Designing a minibinder against an archaeal KH domain-containing protein

The target is a KH domain-containing protein from a Candidatus Aenigmatarchaeota archaeon, and the sequence used may be just one domain of it. The site lies at its N-terminal end, where an extended tail runs into a helix. The binder is a 68-residue miniprotein.

Target sequence: MRVFDKGMLHLISIFELVTGVAPMDCIDEPEKTYFVVDKKKMGAVLANKGKKIKTLENHIRKRVVIFSYQESVEEFLKEAISDTIKLKEAEDKSLKIFVSAHDSKKVKGDGDAIKSFLGRLYNVEDVVFRR

Starting binder: DVEAYRLDDDIYLIDYYDLDAPRPEDRYRRFYIFNRDGSWRWYDENRGRYSPPYKTLSEVIEEILDLI

Modelled complex:
């Protein structure tokens, strides 16, 4: 169960005000704010060619990244990174995520947030990105 | 000190702690936020009191943050 502090409640409030959708989770970082939204609600958030996202960024004064919550870890990662990723559970129970060179920049920028959401939403703790 | 939980799509729990408050009853507050028939409301557990209905979750959250 995710605990939200006052600052995160305020971010949830802004997100719902702008999009009409309550996010499932968020992570606030110095340069970006991340939200996770139910896949069924993503259409409402992305409507009008992402105009709501631009409005949200203006309110928050940061870049905003939105991930879609999926039924499985693999589907979540494919939506968050790329359809081309490969997953392998290592002998030590770590999850290895193999990413292409094309996707390495996204993982460099968003990887820490993705790992955190995997722990919070899917109970996956030991995550390593590989090329 | 605010600790909030999303219990369901339509239900939130907000705990507020002020350990330095002079009166013991002001050191801990608990609110529930819920949606009923398309309206958002809070329930103040300490006082046994419901809010008026609001159109948005944002309005309810911000009112609670102003109260604590």
């Amino acid at each position: 169960m995710r605990v939200f502090d006052k600052g995160m409640l305020h971010l949830i409030s802004i997100f719902e005000l702008v999009t009409g959708v309550a996010p499932m989770d968020c992570i606030d970082e110095p340069e970006k704010t991340y939200f996770v939204v139910d896949k069924k609600k993503m259409g409402a958030v992305l409507a009008n060619k992402g105009k709501k996202i631009k409005t949200l960024e203006n309110h928050i004064r940061k870049r905003v990244v939105i991930f879609s919550y999926q039924e499985s870890v693999e589907e979540f990662l494919k939506e968050a990174i790329s359809d081309t990723i490969k997953l392998k559970e290592a002998e030590d129970k770590s999850l290895k995520i193999f990413v292409s060179a094309h996707d390495s920049k996204k993982v460099k920028g968003d990887g820490d947030a993705i790992k955190s959401f995997l722990g919070r939403l899917y109970n996956v703790e030991d995550v390593v990105f590989r090329r | 000190d605010v600790e909030a939980y999303r219990l369901d799509d339509d239900i939130y729990l907000i705990d507020y702690y002020d350990l330095d408050a002079p009166r013991p009853e002001d050191r801990y507050r608990r609110f529930y936020i819920f949606n009923r028939d398309g309206s958002w409301r809070w329930y103040d557990e300490n006082r046994g009191r419901y809010s008026p209905p609001y159109k948005t979750l944002s309005e309810v959250i911000e009112e609670i943050l102003d109260l604590i």

All structures and binding outcomes here are computed predictions, and none has been checked by experiment.

In the starting model, the binder's first strand lies along the target's tail. Binder A4 pairs backbone to backbone with target F4 and packs against F4 and L9, while binder Y5 covers target M1 and V3. The binder's helix meets the target's helix, with binder L57, S58, I61, E62 and L65 facing target K6, L9, H10, S13, E16 and L17. Substitutions always refer to the binder. Each variant is compared with the parent sequence, meaning the best design up to that point.

One would expect the T56L variant to bind the target about as tightly as the parent sequence. T56 sits in the loop just before the binder's helix and only grazes target E16. Leucine offers more nonpolar surface, but the variant has no reliable docked model, so its contacts are unknown. The parent sequence keeps threonine.

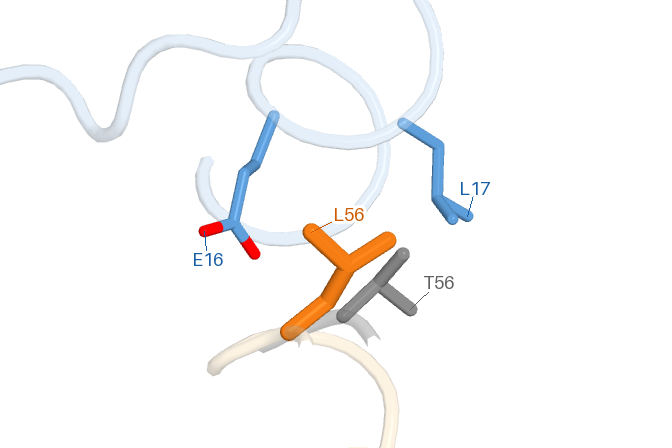
T56L near target E16 and L17, with the old side chain in gray, the new one in orange and target residues in blue. Dashes in these pictures mark polar contacts in a single prediction; a bond that most other predictions lack is treated as absent in the text.

The predicted binding call for L57K is a loss. At the start of the binder's helix, L57 packs against target E16 and hydrogen-bonds to it through the backbone. A lysine beside a glutamate looks attractive on paper, but the complex can no longer be placed with confidence. Leucine's compact nonpolar bulk may suit this spot better than a flexible, charged chain.

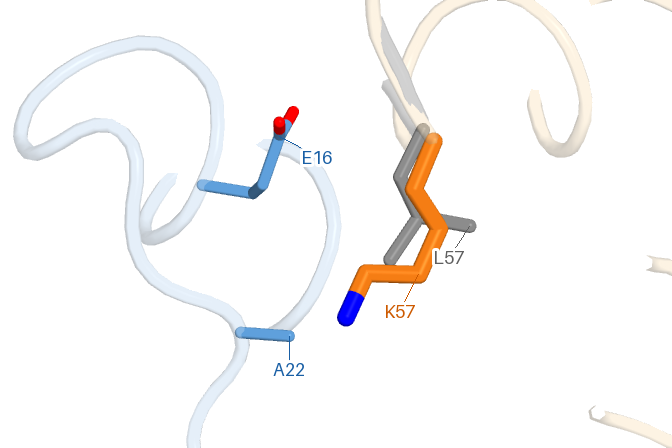
L57K near target E16 and A22, with the variant laid onto the earlier design's pose.

All told, the S58A variant is predicted to bind more weakly. Binder S58, also in the helix, hydrogen-bonds to both the side chain and backbone of target S13, packs against S13 and L17, and bonds to E16 through its own backbone. Alanine lacks the hydroxyl, and the variant finds no dependable pose. This suggests that the starting interface leans on the serine's polar contacts.

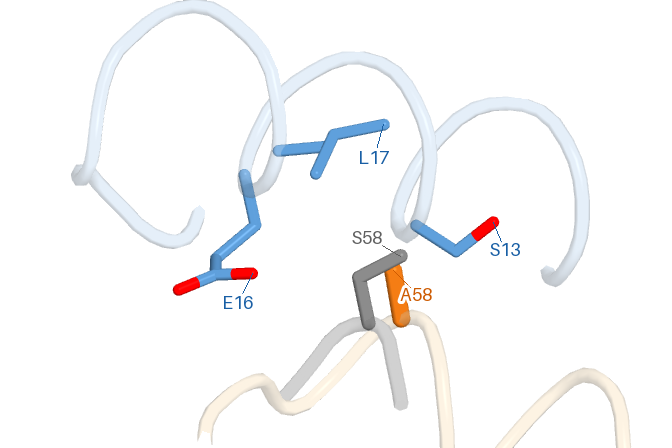
S58A beside target S13, E16 and L17.

Next comes R6Q+Y12L+R27V+T56L, and modelled binding is greatly enhanced by it. In the first strand, binder R6 packed against target M24, whereas Q6 packs against target R2 and pairs with its backbone, extending the strand pairing. In the second strand, Y12 only brushed target I12, A22 and P23, whereas L12 packs against target F4. Loop position 27 has no lasting target contact as either arginine or valine. L56 now rests on target E16.

Elsewhere, binder S58 gains packing and a side-chain hydrogen bond with target E16, and binder L65 reaches target H10. Binder E3, I14 and L57 lose their packing on target V3, L9 and E16, respectively. Longer strand pairing and nonpolar cover for F4 are plausible benefits, but this variant cannot divide the credit among its substitutions. All four are carried forward as the new parent sequence.

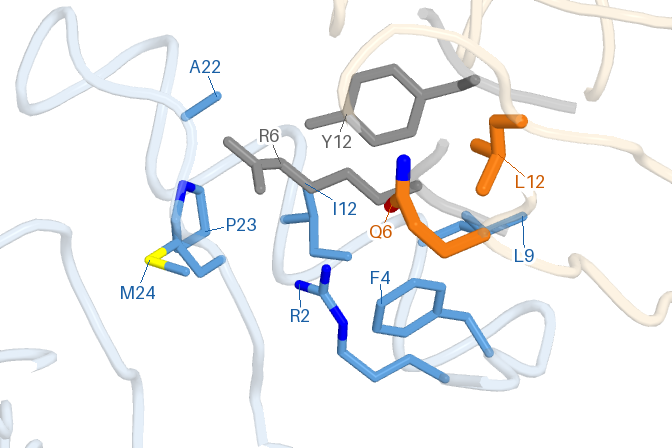
R6Q and Y12L with target R2, F4, L9, I12, A22, P23 and M24.

Following L56I, predicted binding is sharply reduced. Leucine packs against target E16, while isoleucine makes only glancing contact with E16 and L17, and binder S58 loses its side-chain hydrogen bond to E16. The two residues are equal in size and similarly hydrophobic, so shape is the likely issue. Isoleucine branches right next to the backbone, which may keep it from lying along the glutamate.

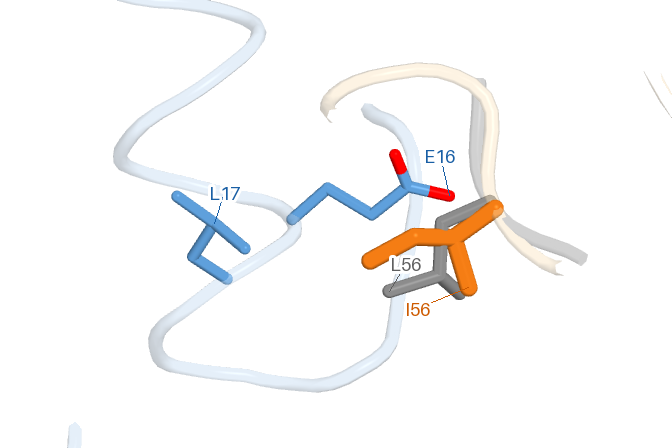
L56I beside target E16 and L17.

One would expect the L56T variant to bind far more weakly than the parent sequence. Restoring the original threonine gives up the leucine that packs on target E16 and leaves no trustworthy pose. This reversal isolates position 56. Leucine made no real difference to the starting design's prediction, yet it matters greatly alongside the other three substitutions.

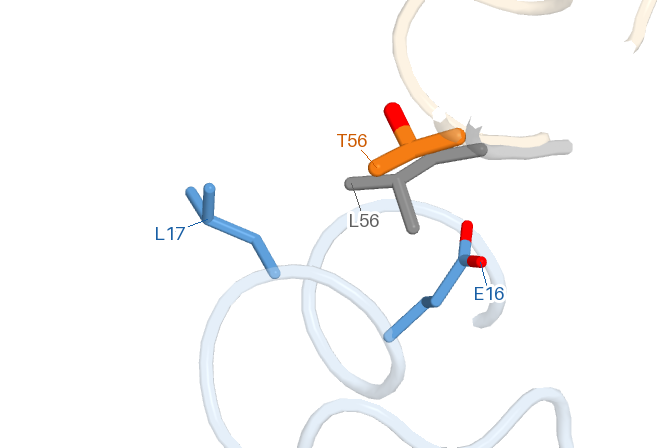
L56T beside target E16 and L17.

The computed call for L56R is a large loss. Arginine could in principle form a salt bridge with target E16, but no convincing complex emerges. Taken with isoleucine and threonine, this suggests that the position needs leucine's particular nonpolar shape against the glutamate's carbon chain, and that an opposite charge cannot replace it.

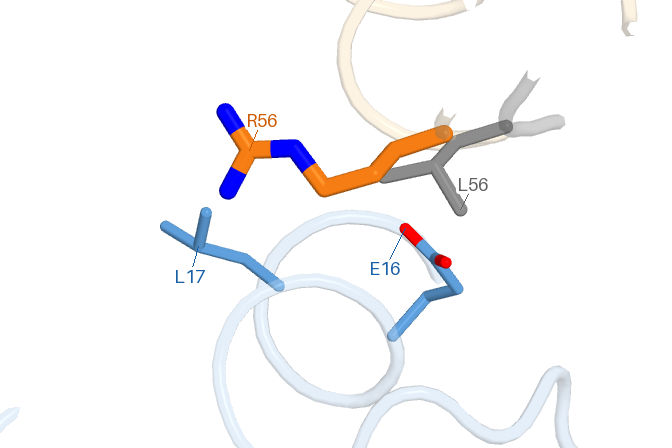
L56R beside target E16 and L17.

Overall, the A4W variant is predicted to bind much more weakly. Binder A4 pairs with the backbone of target F4 while tucking its methyl group against F4 and L9. With tryptophan there is no well-defined pose. The likely reason is crowding, since a large ring system in that space would push the paired strands apart.

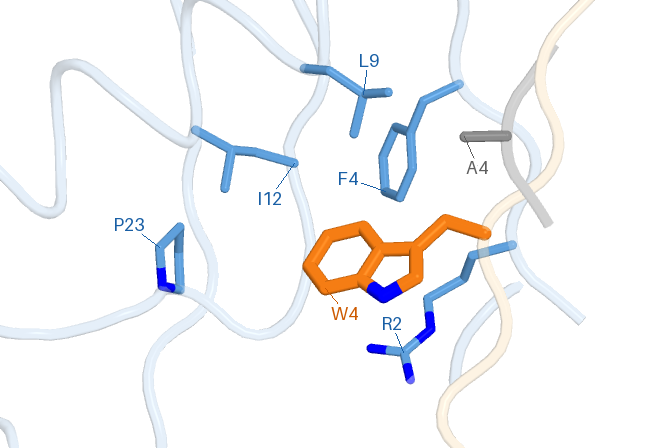
A4W among target R2, F4, L9, I12 and P23.

With L57R, modelled binding is diminished. In this parent sequence, L57 contributes a backbone hydrogen bond to target E16. R57 loses that bond and merely skims target I12, E16, A22 and P23. An arginine backbone could make the same bond, so the side chain presumably disturbs how the start of the helix sits. Like lysine earlier, it gains nothing evident from a positive charge near E16.

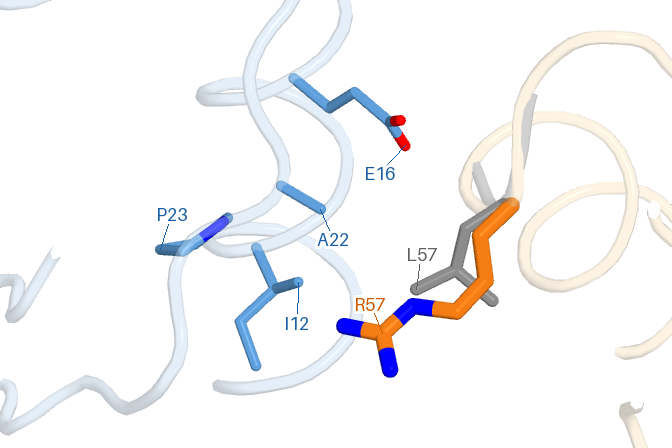
L57R near target I12, E16, A22 and P23.

After V2G+L56N+S58R+I61H, predicted binding drops steeply. In the parent sequence, binder V2 packs on target K6, L56 on E16 and I61 on L9, while S58 sits against S13, E16 and L17. The variant swaps three nonpolar side chains for glycine or polar ones, puts a long cation at position 58, and cannot be docked with any certainty. The other results at position 56 make L56N a suspect, but no single substitution can be blamed.

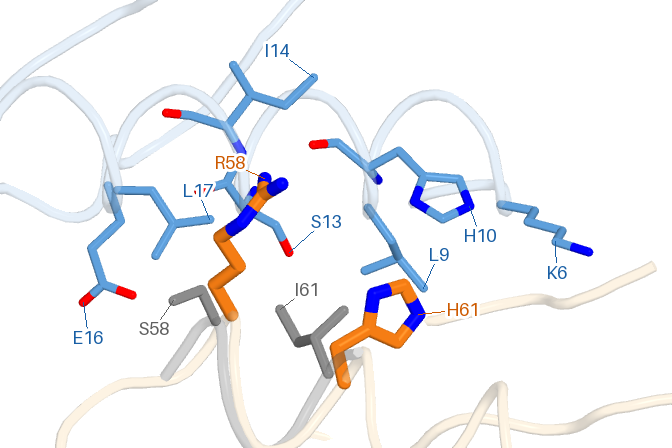
S58R and I61H near target K6, L9, H10, S13, E16 and L17, with the variant laid onto the earlier design's pose.

One would expect the V2R variant to bind far less tightly. Binder V2 packs against target K6, but the arginine keeps no stable contact and the whole pose shifts. Binder A4 loses its backbone pairing with target F4 and its packing on F4 and L9. The second strand engages the tail differently, with binder L12 packing on target R2, and binder L13 packing on target M1 and pairing with the R2 backbone. Repulsion between the new arginine and target K6 may be what unseats the first strand.

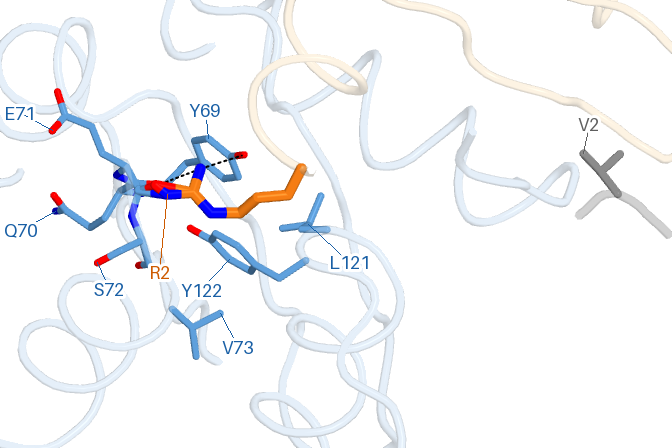
V2R with target Y69, Q70, E71, S72, V73, L121 and Y122, the old binder laid onto the new pose.

The predicted call for E3I is a gain. In the first strand, binder E3 lightly touches target F4, and I3 lightly touches V3 and F4, a difference too small to explain the result. Isoleucine favors strand conformations and removes a charge beside nonpolar target residues, so it may steady the pairing strand. E3I joins the parent sequence.

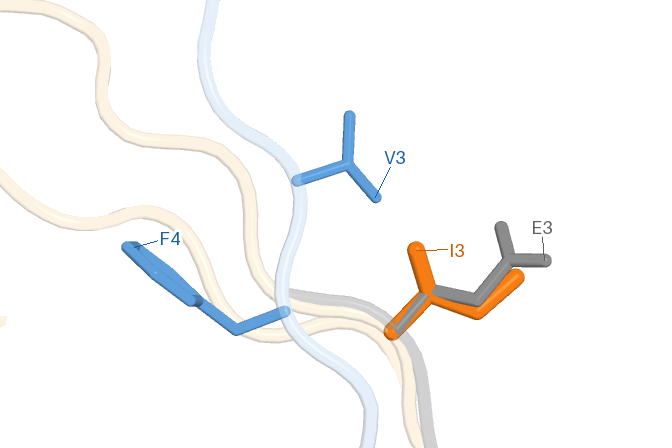
E3I beside target V3 and F4.

On balance, the Y5K variant is predicted to bind more weakly. Binder Y5 lies across target M1 and V3, whereas lysine keeps only the contact with M1. A broad aromatic ring can cover both nonpolar side chains, which a narrow chain with a charged tip apparently cannot.

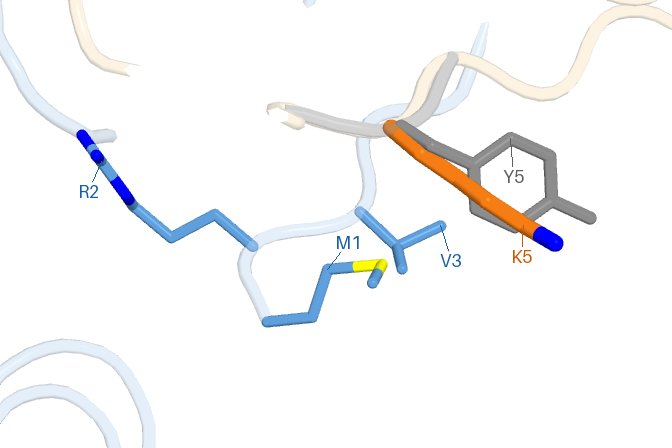
Y5K beside target M1, R2 and V3.

In the case of S58Y, computed binding is diminished. Tyrosine retains the packing on target S13, E16 and L17 and the backbone hydrogen bond to E16, but lacks the serine's side-chain bond to E16. That bond could be the cost, or the rigid ring may fit awkwardly between the helices. The contacts alone do not decide it.

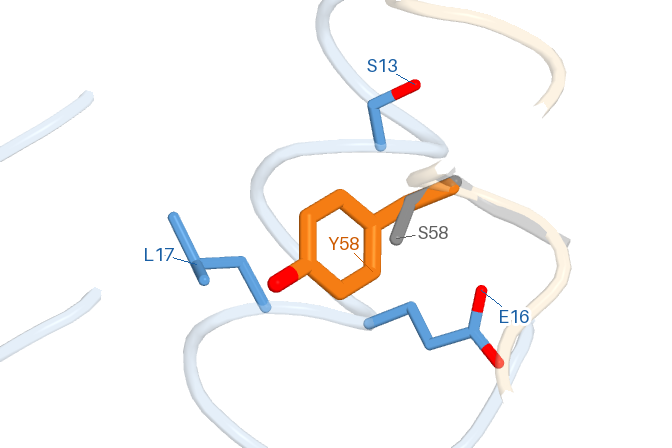
S58Y beside target S13, E16 and L17.

Following I61L, predicted binding is reduced. Both side chains pack from the binder's helix onto target L9. With leucine, binder L65 picks up target K6, but binder E62 loses its hydrogen bond to target H10. Moving the branch point may nudge the helices into a less favorable alignment.

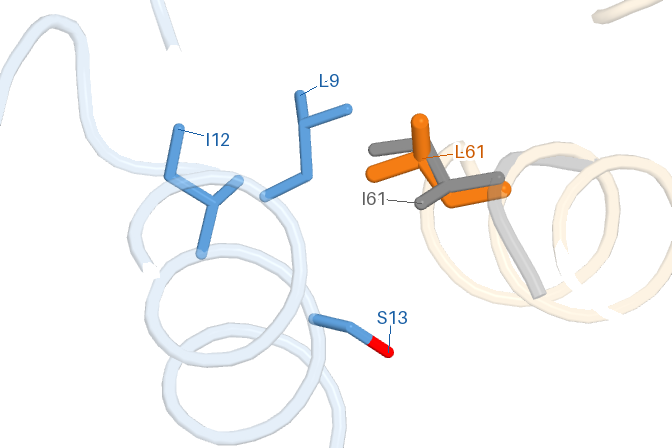
I61L near target L9, I12 and S13.

One would expect the Q6F variant to bind about as tightly as the parent sequence. Phenylalanine keeps the packing on target R2 and adds F4, but the backbone pairing with R2 disappears. Binder I14 also gains contact with target L9, and binder L65 with K6. The added packing may roughly offset the lost pairing, and glutamine stays.

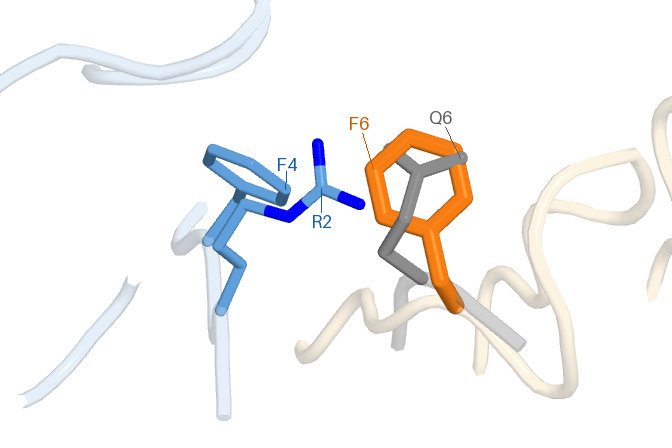
Q6F beside target R2 and F4.

The modelled call for S58R is essentially no change. Arginine preserves the packing on target S13, E16 and L17 and the backbone bond to E16. The side-chain bond to E16 goes, as does the bond from binder E62 to target H10. Since tyrosine also gave up the E16 side-chain bond and fared worse, arginine's flexibility may be what lets it fit. The parent sequence is unchanged.

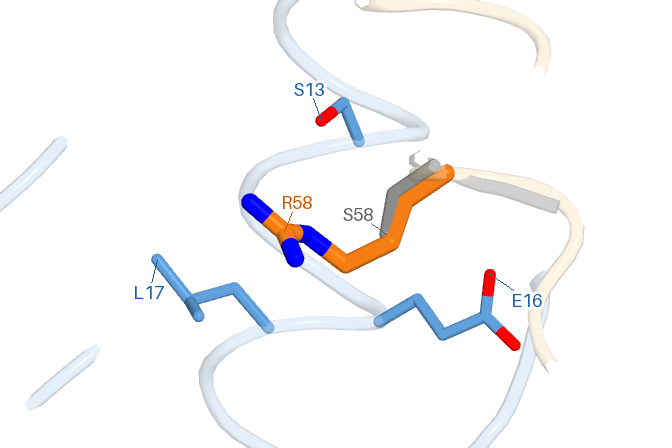
S58R beside target S13, E16 and L17.

All told, S58A on the current parent sequence is predicted to bind more strongly. Alanine keeps the packing on target S13, E16 and L17 and the backbone bond to E16, and binder L65 gains contact with target K6. The serine's side-chain bond to E16 thus looks dispensable. Alanine favors helices and takes up little room, which may let the two surfaces settle together.

The same substitution was a predicted loss in the starting design. There the serine hydrogen-bonded to target S13, which it no longer does in this parent sequence, so the hydroxyl may have lost its main job. S58A is kept.

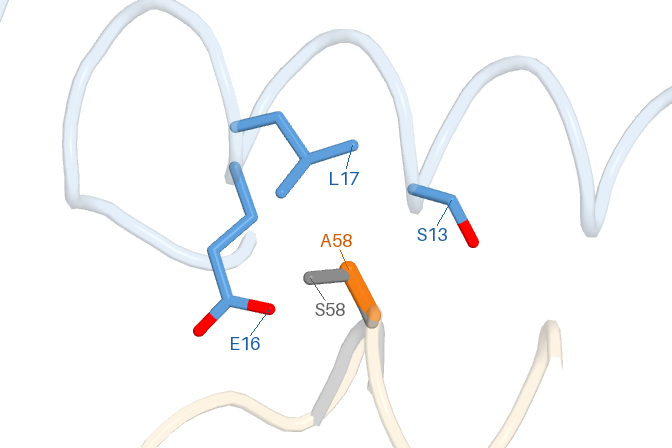
S58A beside target S13, E16 and L17.

The best design overall is therefore E3I+R6Q+Y12L+R27V+T56L+S58A. It is predicted to bind far better than the starting design, and its interface is modelled with confidence.

Final binder: DVIAYQLDDDILLIDYYDLDAPRPEDVYRRFYIFNRDGSWRWYDENRGRYSPPYKLLAEVIEEILDLI

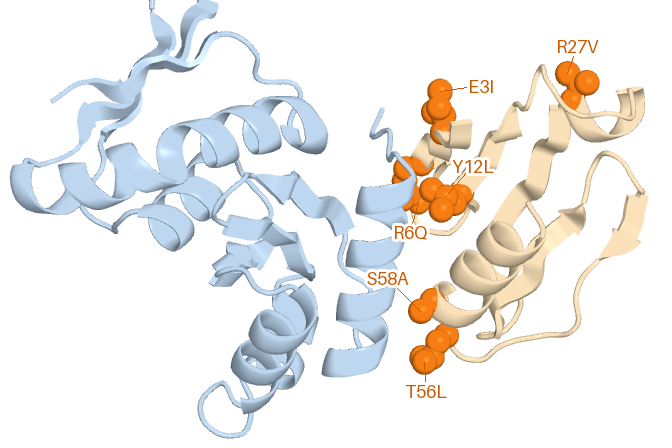
The whole final complex, with the target in pale blue, the binder in pale orange and side chains that differ from the start as orange spheres.

For this target, the predictions favor a binder that pairs a strand with the N-terminal tail and lays a helix against the adjoining helix. On the strand, they favor valine at binder position 2 against target K6, isoleucine at 3, a small alanine at 4 against target F4 and L9, and tyrosine at 5 over target M1 and V3. Position 6 accepts glutamine, which pairs with target R2, or phenylalanine. Binder L12 adds cover for target F4, although it was never tested alone.

On the helix side, the predictions favor leucine at 56 against target E16, leucine at 57 with its backbone bonded to E16, and isoleucine at 61 on target L9. Alanine is preferred at 58 once the rest of this interface is in place. Binder E62 bonds to target H10 and S13, and binder L65 covers target K6, L9 and H10, though neither was varied. The predictions argue against bulk at 4, tyrosine at 58, and positive charge at 2, 5, 56 or 57, even with E16 close to the last two. They also discourage swapping leucine and isoleucine at 56 or 61, where side-chain shape appears to matter beyond hydrophobicity alone.